# Design review of a minibinder against a 2'-5' RNA ligase family protein

The target is a 2'-5' RNA ligase family protein from Flavisolibacter ginsenosidimutans.

Target sequence: MLTNLVYQHRCISLSKTKTNKMKQLRFLFPNDPWRYLFLASPDRDLAARVMDVKEDFYFSYGHKIAVDTLPHITLAAFNATKDLEASLIALLQKICAGYSRFTTPLQDFAGFERYDKSTIYIKVQTHQPFLELAKGLRAVNHLLQTDGCSSAYLVNHPHLTVAKWIPYLMYLEAMEDFNSRSFRDVFVVNNLLLLKKQEGDEKYQRVTTIRLF

Starting binder sequence: GSMTIADLFVDEEDDLQLLIVTVVYADGSVSTYSYRAYEEIRELSVEEDDDGNWYLYVVDSRGESRAFYLGIGLADDPSLRLFRRYIEHYLRLR

Predicted structure:
Amino acid sequence: MLTNLVYQHRCISLSKTKTNKMKQLRFLFPNDPWRYLFLASPDRDLAARVMDVKEDFYFSYGHKIAVDTLPHITLAAFNATKDLEASLIALLQKICAGYSRFTTPLQDFAGFERYDKSTIYIKVQTHQPFLELAKGLRAVNHLLQTDGCSSAYLVNHPHLTVAKWIPYLMYLEAMEDFNSRSFRDVFVVNNLLLLKKQEGDEKYQRVTTIRLF
Amino acid sequence: GSMTIADLFVDEEDDLQLLIVTVVYADGSVSTYSYRAYEEIRELSVEEDDDGNWYLYVVDSRGESRAFYLGIGLADDPSLRLFRRYIEHYLRLR
């Protein structure tokens, strides 16, 4: 039905194949088999409190994705070939040795509205130390210069996700609820995790832990 | 390494008519997905998630969704910017 309406507007449009009036635009998105995620992990007590919120979201809205991930704040993410892993670990250890542990208050909820891909998160109140660490982590890009690697994503808006990939109508309902809620705690950034997964995997596996002192 | 290839077939007004997505896996295997823009696409978008991952998101005419991984660190990538312009142009026209 929709197809017929569209083709009425495009009287020369084609059903399947190229003609001399169509052009092909090819976009290549190389992605290495290993996706790496570098994140700050909360302490046990904070993690439990955040999991309670994520589980409440799941039970309230039926949104299982909320409980598929453990609580964290993302610091960096990148694709890399597996032969670089040992070098990545060593470099991250060297970079992080230049930074002390820090804390940030967590205060209440907000959302990233992206229609049917929306996110509800706990607000991180102190951004500067995350941005300073991200500047140091930029050095990871020196190892990511070879084929099959990406440039690193580096945190610019630290946040603690409650639920992501939220359908739009669910997001609007949930945000009304979450805007009326309070959440107050302190996140100690002292244990950083490097995780990895391959294309098609559902879950990340742990590569290493790096401490801040 | 693995790769996502998006082929946009556009008419003289740069309006998308056919989208073909080819996923090449690390072991060399390939999956190919074909969508006629006005017959088979209900929703189409290019999205960045909270961890900086970029996806091409497609919902077909039956309501089935699929997210094609494009990569990470692409916020300032000229190729992604151009790709998004063609997608946005199509969305304005349909």

All structures and binding changes described here are computed predictions, not measurements.

1. In comparison to the starting design, the binder carrying Leu82→Val shows essentially no change in predicted affinity. Leucine and valine both rest against target Phe27 from the binder's helix, so the smaller hydrophobic side chain seems sufficient. Elsewhere, binder Tyr69 loses its hydrogen bond to target Asn79 without evident cost. The starting design remains the current lead.

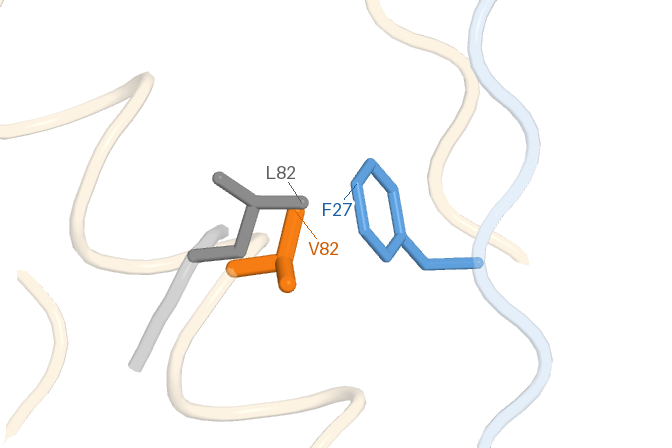
Leu82→Val beside target Phe27, with the old side chain in gray, the new one in orange and the target in blue. Throughout, dashed lines are the polar contacts of just the one model drawn; some don't hold up in repeat predictions, and the text doesn't count them.

2. For the Val10→Leu mutant, the predicted result is parity with the current lead. Position 10 lies on the binder's first strand, which pairs with a target strand. Either residue hydrogen-bonds backbone to backbone with target Lys23 and packs against Lys23 and Leu25, which may explain why the extra carbon matters little. Val10 stays.

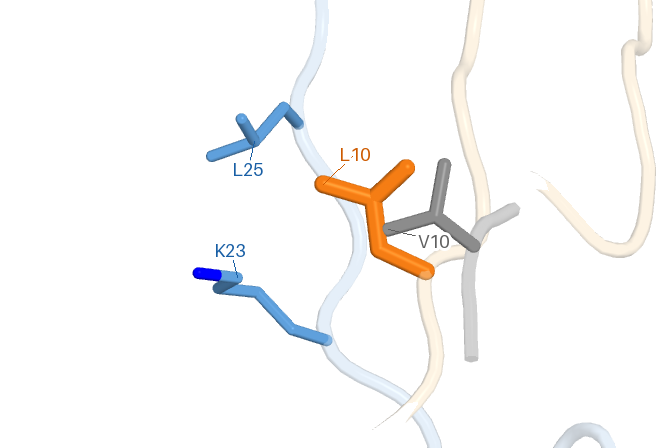
Val10→Leu with target Lys23 and Leu25.

3. The call for Arg36→Met is that predicted binding is flat. Neither side chain at this third-strand position keeps a lasting contact with the target, so removing the charge plausibly costs the interface little. The mutation is not carried forward.

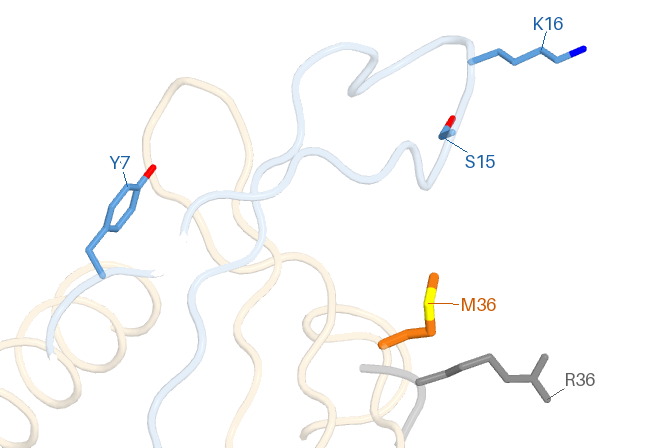
Arg36→Met with target Tyr7, Ser15 and Lys16.

4. In the presence of Tyr25→Arg and Ile72→Pro, modelled binding appears greatly enhanced. On the binder's second strand, Tyr25 lies against target Glu199, whereas the positively charged arginine forms a salt bridge with it. At loop position 72, proline keeps isoleucine's contacts with target Ala77 and Phe78 and exchanges Tyr153 for Asn79 and Ser150. Binder Asp50 also gains contacts with target His159 and Lys164. This mutant alone cannot divide the credit between the mutations, and both pass into the current lead.

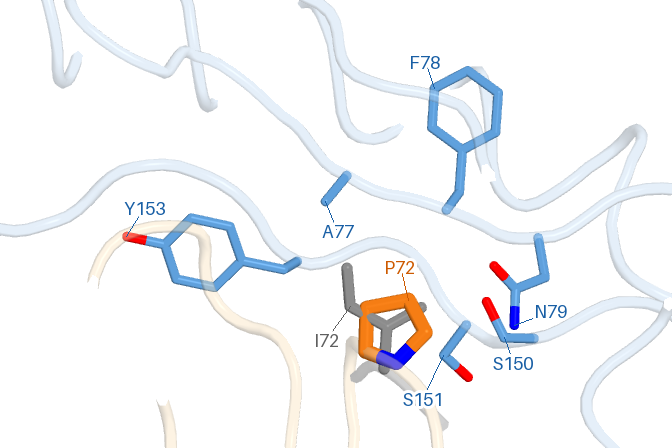
Ile72→Pro with target Ala77, Phe78, Asn79, Ser150 and Tyr153.

5. Compared with the current lead, the binder carrying Phe9→Ala and Leu70→Ala shows a large loss of predicted affinity. In the lead, first-strand Phe9 lies against target Gln24, and sixth-strand Leu70 against target Phe29. The mutant cannot be placed reliably on the target, so its contacts are unknown. Cutting both side chains to methyl groups may weaken the interface or the binder's own fold, and neither mutation can be blamed separately. Both are dropped.

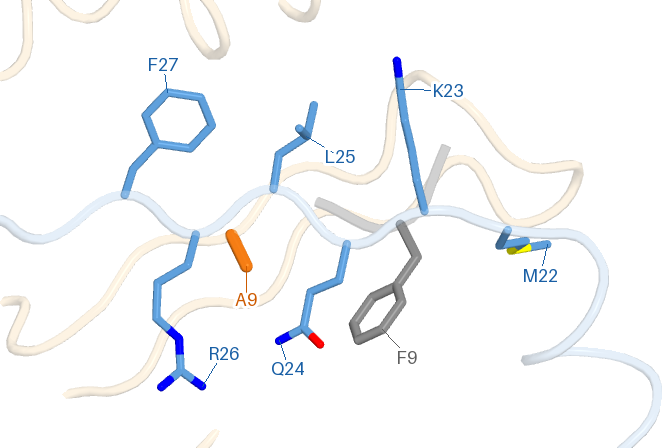
Phe9→Ala, with the mutant laid onto the earlier design's pose beside target Met22 through Phe27.

6. For Met3→Tyr, the computed result is a loss of binding relative to the current lead. Like methionine, tyrosine at this first-strand position touches target Leu28 and Pro30, and it adds a backbone hydrogen bond to target Asn31. These contacts do not account for the loss, though a rigid ring may fit less easily than a flexible chain. Met3 stays.

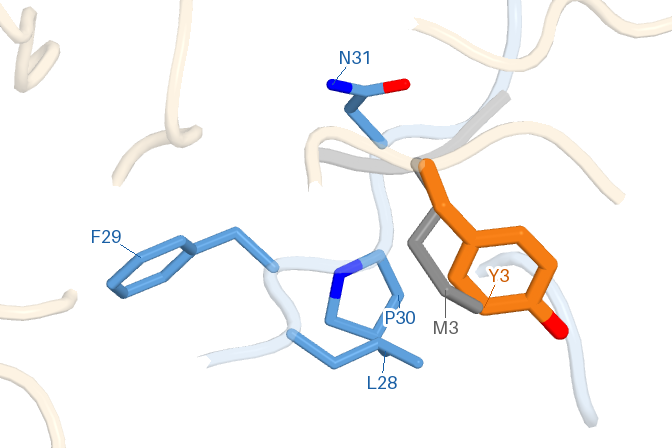
Met3→Tyr with target Leu28, Phe29, Pro30 and Asn31.

7. The call for Pro72→Ile is that predicted binding is sharply down. The restored isoleucine still meets target Ala77, Phe78 and Asn79, with a backbone hydrogen bond to Ser150 in place of packing. Binder Asp50, however, loses its backbone hydrogen bond to target His159 and its packing against Lys164. Because Arg25 is still present, this reversal isolates a contribution from proline, whose ring may hold the loop in a favorable shape. Pro72 is kept.

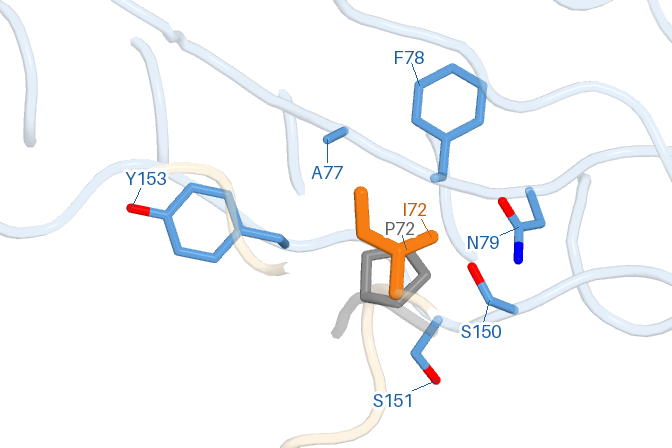
Pro72→Ile with target Ala77, Phe78, Asn79, Ser150 and Tyr153.

8. In the presence of Ala26→Arg, modelled binding appears enhanced. Alanine in this binder loop only grazes target Pro33, while arginine lies against both Pro33 and Gln198. The longer side chain probably helps by reaching surface that a methyl group cannot. This mutant becomes the current lead.

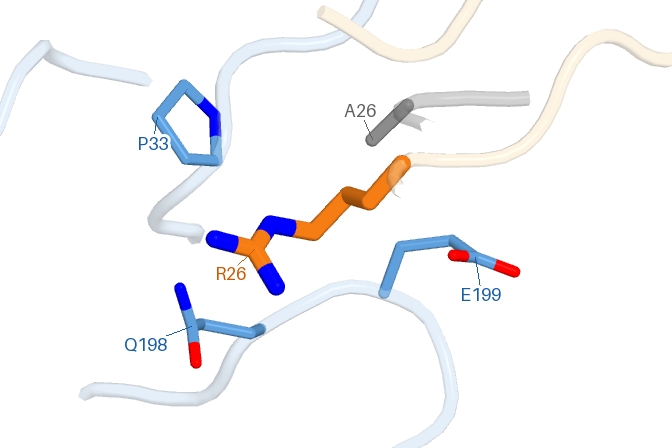
Ala26→Arg with target Pro33, Gln198 and Glu199.

9. Against the current lead, the binder carrying Glu12→Gln and Glu39→Asp shows a large loss of expected affinity. Neither loop glutamate has a persistent target contact in the lead. In the mutant, Gln12 touches target Lys21 and Asp39 remains unengaged. The contacts leave the drop unexplained, and neither mutation is kept.

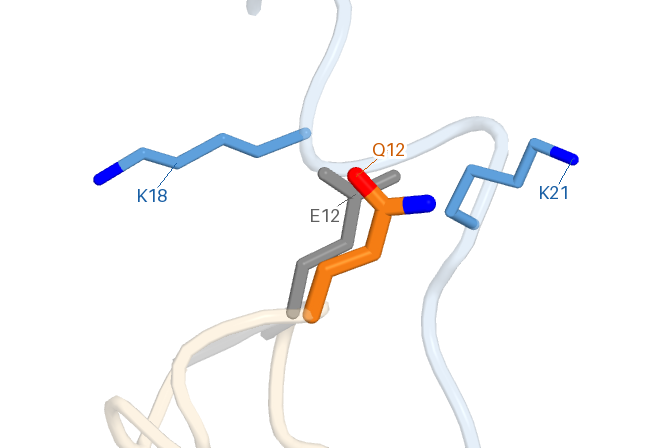
Glu12→Gln with target Lys18 and Lys21.

10. For Ser2→Gly, the predicted result is weaker binding than the current lead. Near the binder's amino terminus, glycine preserves the backbone pairing with target Asn31 but lacks the hydroxyl through which serine also bonds to that residue's backbone. The missing bond, perhaps with glycine's added flexibility, is a likely cause. Ser2 stays.

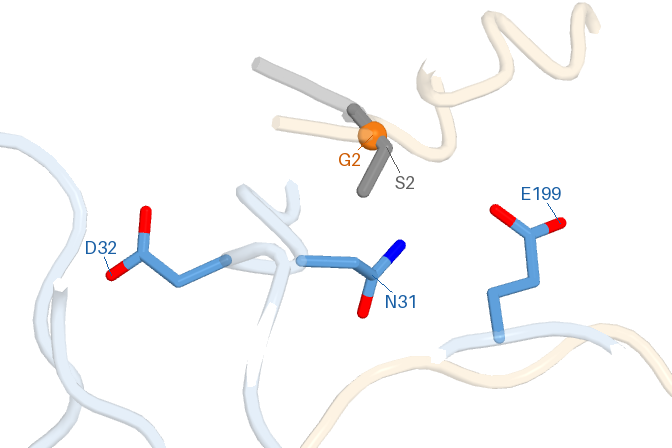
Ser2→Gly with target Asn31, Asp32 and Glu199.

11. The call for binder Arg26→Asn with Leu70→Val is that predicted binding is far down. Asparagine gives up arginine's packing against target Pro33 and Gln198 and only brushes Asp32 and Gln198. Valine still reaches target Phe29, but binder Leu74 no longer does, and binder Arg25 stops packing against target Glu199. Shortening either side chain could loosen its patch, and their effects cannot be separated. The current lead is unchanged.

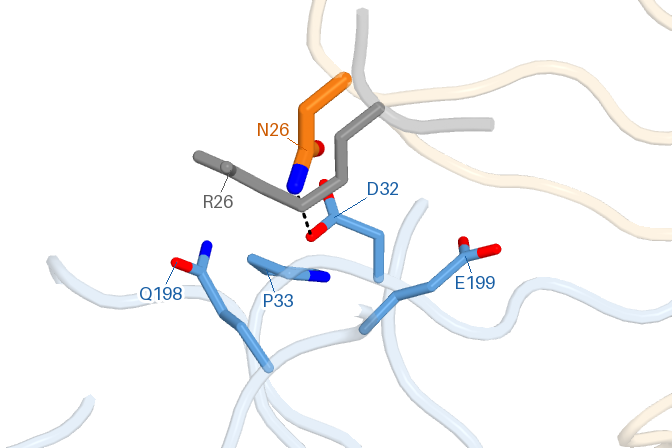
Binder Arg26→Asn with target Asp32, Pro33, Gln198 and Glu199.

12. In the presence of Val24→Ile, modelled binding appears greatly diminished. This second-strand valine has no stable target contact, and isoleucine only skims target Asn31. Elsewhere, binder Asp50 loses its salt bridge to target Lys164. The local contacts offer no explanation, although the extra carbon might disturb the binder's own packing. Val24 stays.

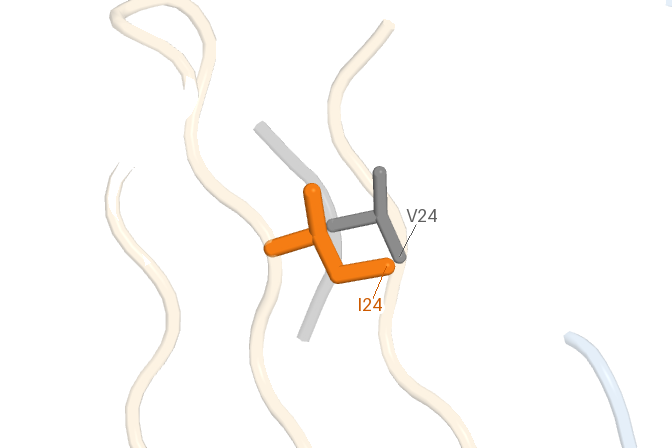
Val24→Ile, with no target residue near enough to be drawn.

13. In comparison to the current lead, the binder carrying Leu80→Phe shows a gain in predicted affinity. Both residues meet target Phe29 from the binder's helix, and a broad aromatic side chain may suit that ring better. Binder Arg26 also leaves target Pro33 and gains a hydrogen bond to Gln198 and a salt bridge to Asp201, so some of the benefit may be indirect. Phe80 joins the current lead.

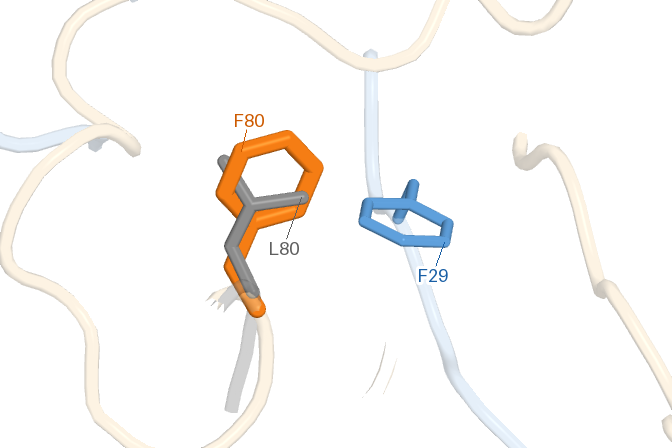
Leu80→Phe with target Phe29.

14. For Tyr86→Leu, the computed result is parity with the current lead. This helix position switches from target Leu25 to target Phe27, and binder Val10 also loses touch with Leu25. The new hydrophobic contact may roughly offset what is lost. Tyr86 is retained.

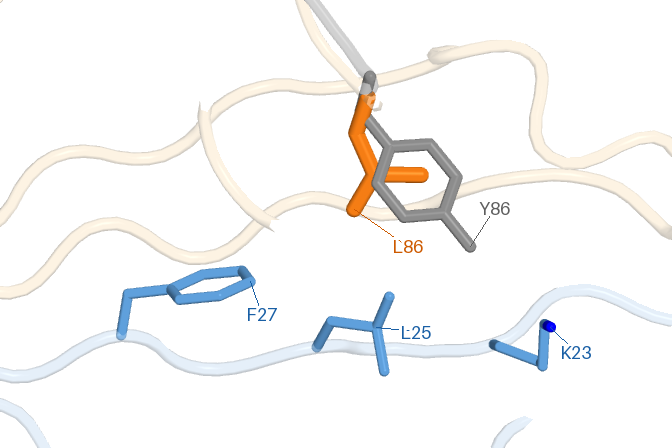
Tyr86→Leu with target Lys23, Leu25 and Phe27.

15. The call for Asp50→Asn is that predicted binding is steeply down. From its loop, aspartate forms a salt bridge with target Lys164, a hydrogen bond to Thr161 and a backbone hydrogen bond to His159. Asparagine keeps the Thr161 bond and lies against target Thr119 and His159, but loses the salt bridge and the backbone bond. As the side chains are similar in size, the negative charge is probably what matters. Asp50 stays.

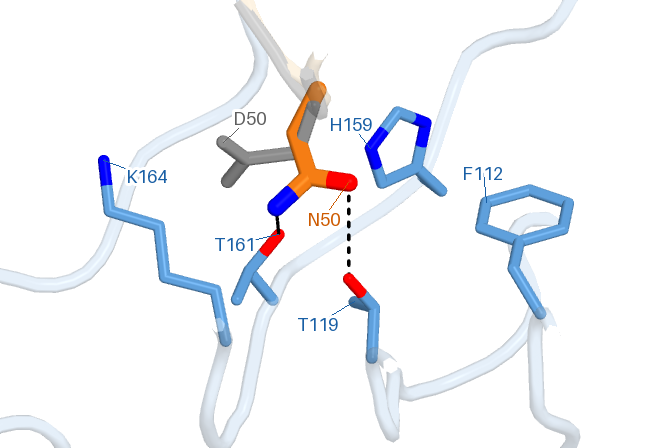
Asp50→Asn with target Phe112, Thr119, His159, Thr161 and Lys164.

16. In the presence of Glu12→Gln alone, modelled binding appears unaffected. Glutamate makes only glancing contact with target Lys21 in the current lead, and glutamine has no steady partner. This points to Glu39→Asp, or the combination, as the cause of the loss in mutant 9, although the lead has since gained Phe80. Glu12 is retained.

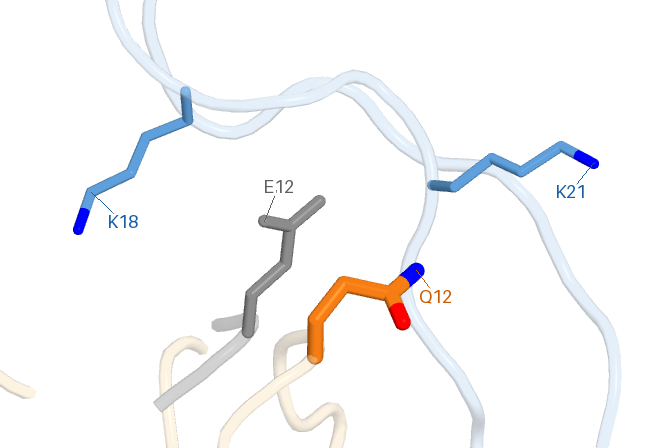
The single mutation Glu12→Gln with target Lys18 and Lys21.

The best design overall is mutant 13, which carries Tyr25→Arg, Ala26→Arg, Ile72→Pro and Leu80→Phe. It is predicted to bind far better than the starting design, and its interface is modelled with confidence.

Final binder sequence: GSMTIADLFVDEEDDLQLLIVTVVRRDGSVSTYSYRAYEEIRELSVEEDDDGNWYLYVVDSRGESRAFYLGPGLADDPSFRLFRRYIEHYLRLR

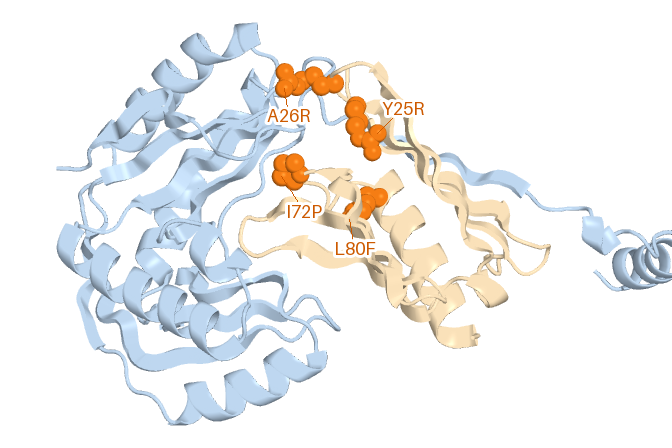
The whole final complex, with the target in pale blue, the binder in pale orange and the side chains that differ from the start as orange spheres.

The predictions favor a binder whose residues 2 to 10 pair, backbone to backbone, with the target stretch from Lys23 to Asp32. Within that segment, serine is preferred to glycine at position 2 and methionine to tyrosine at position 3. Hydrophobic side chains cover target Leu25, Phe27 and Phe29. Binder positions 10, 82 and 86 tolerate the hydrophobic swaps tried around target Leu25 and Phe27. Target Phe29 is surrounded by binder Leu70, Leu74, Phe80 and Phe83, with phenylalanine preferred to leucine at position 80.

Beyond the paired strand, the predictions favor proline at binder position 72 beside target Ala77 to Asn79, a negative charge at position 50 facing target Lys164, and a long arginine at position 26 reaching target Gln198 and Asp201. Binder Arg25 suits target Glu199 chemically, but its contribution is never isolated.

The predictions argue against neutralizing binder Asp50, returning Pro72 to isoleucine or enlarging Val24 to isoleucine. Shortening binder Phe9, Arg26, Glu39 or Leu70 also calls for caution, though those large losses come only from paired mutations. As Val24 shows, even a conservative change at a position with no steady target contact can carry a large predicted cost.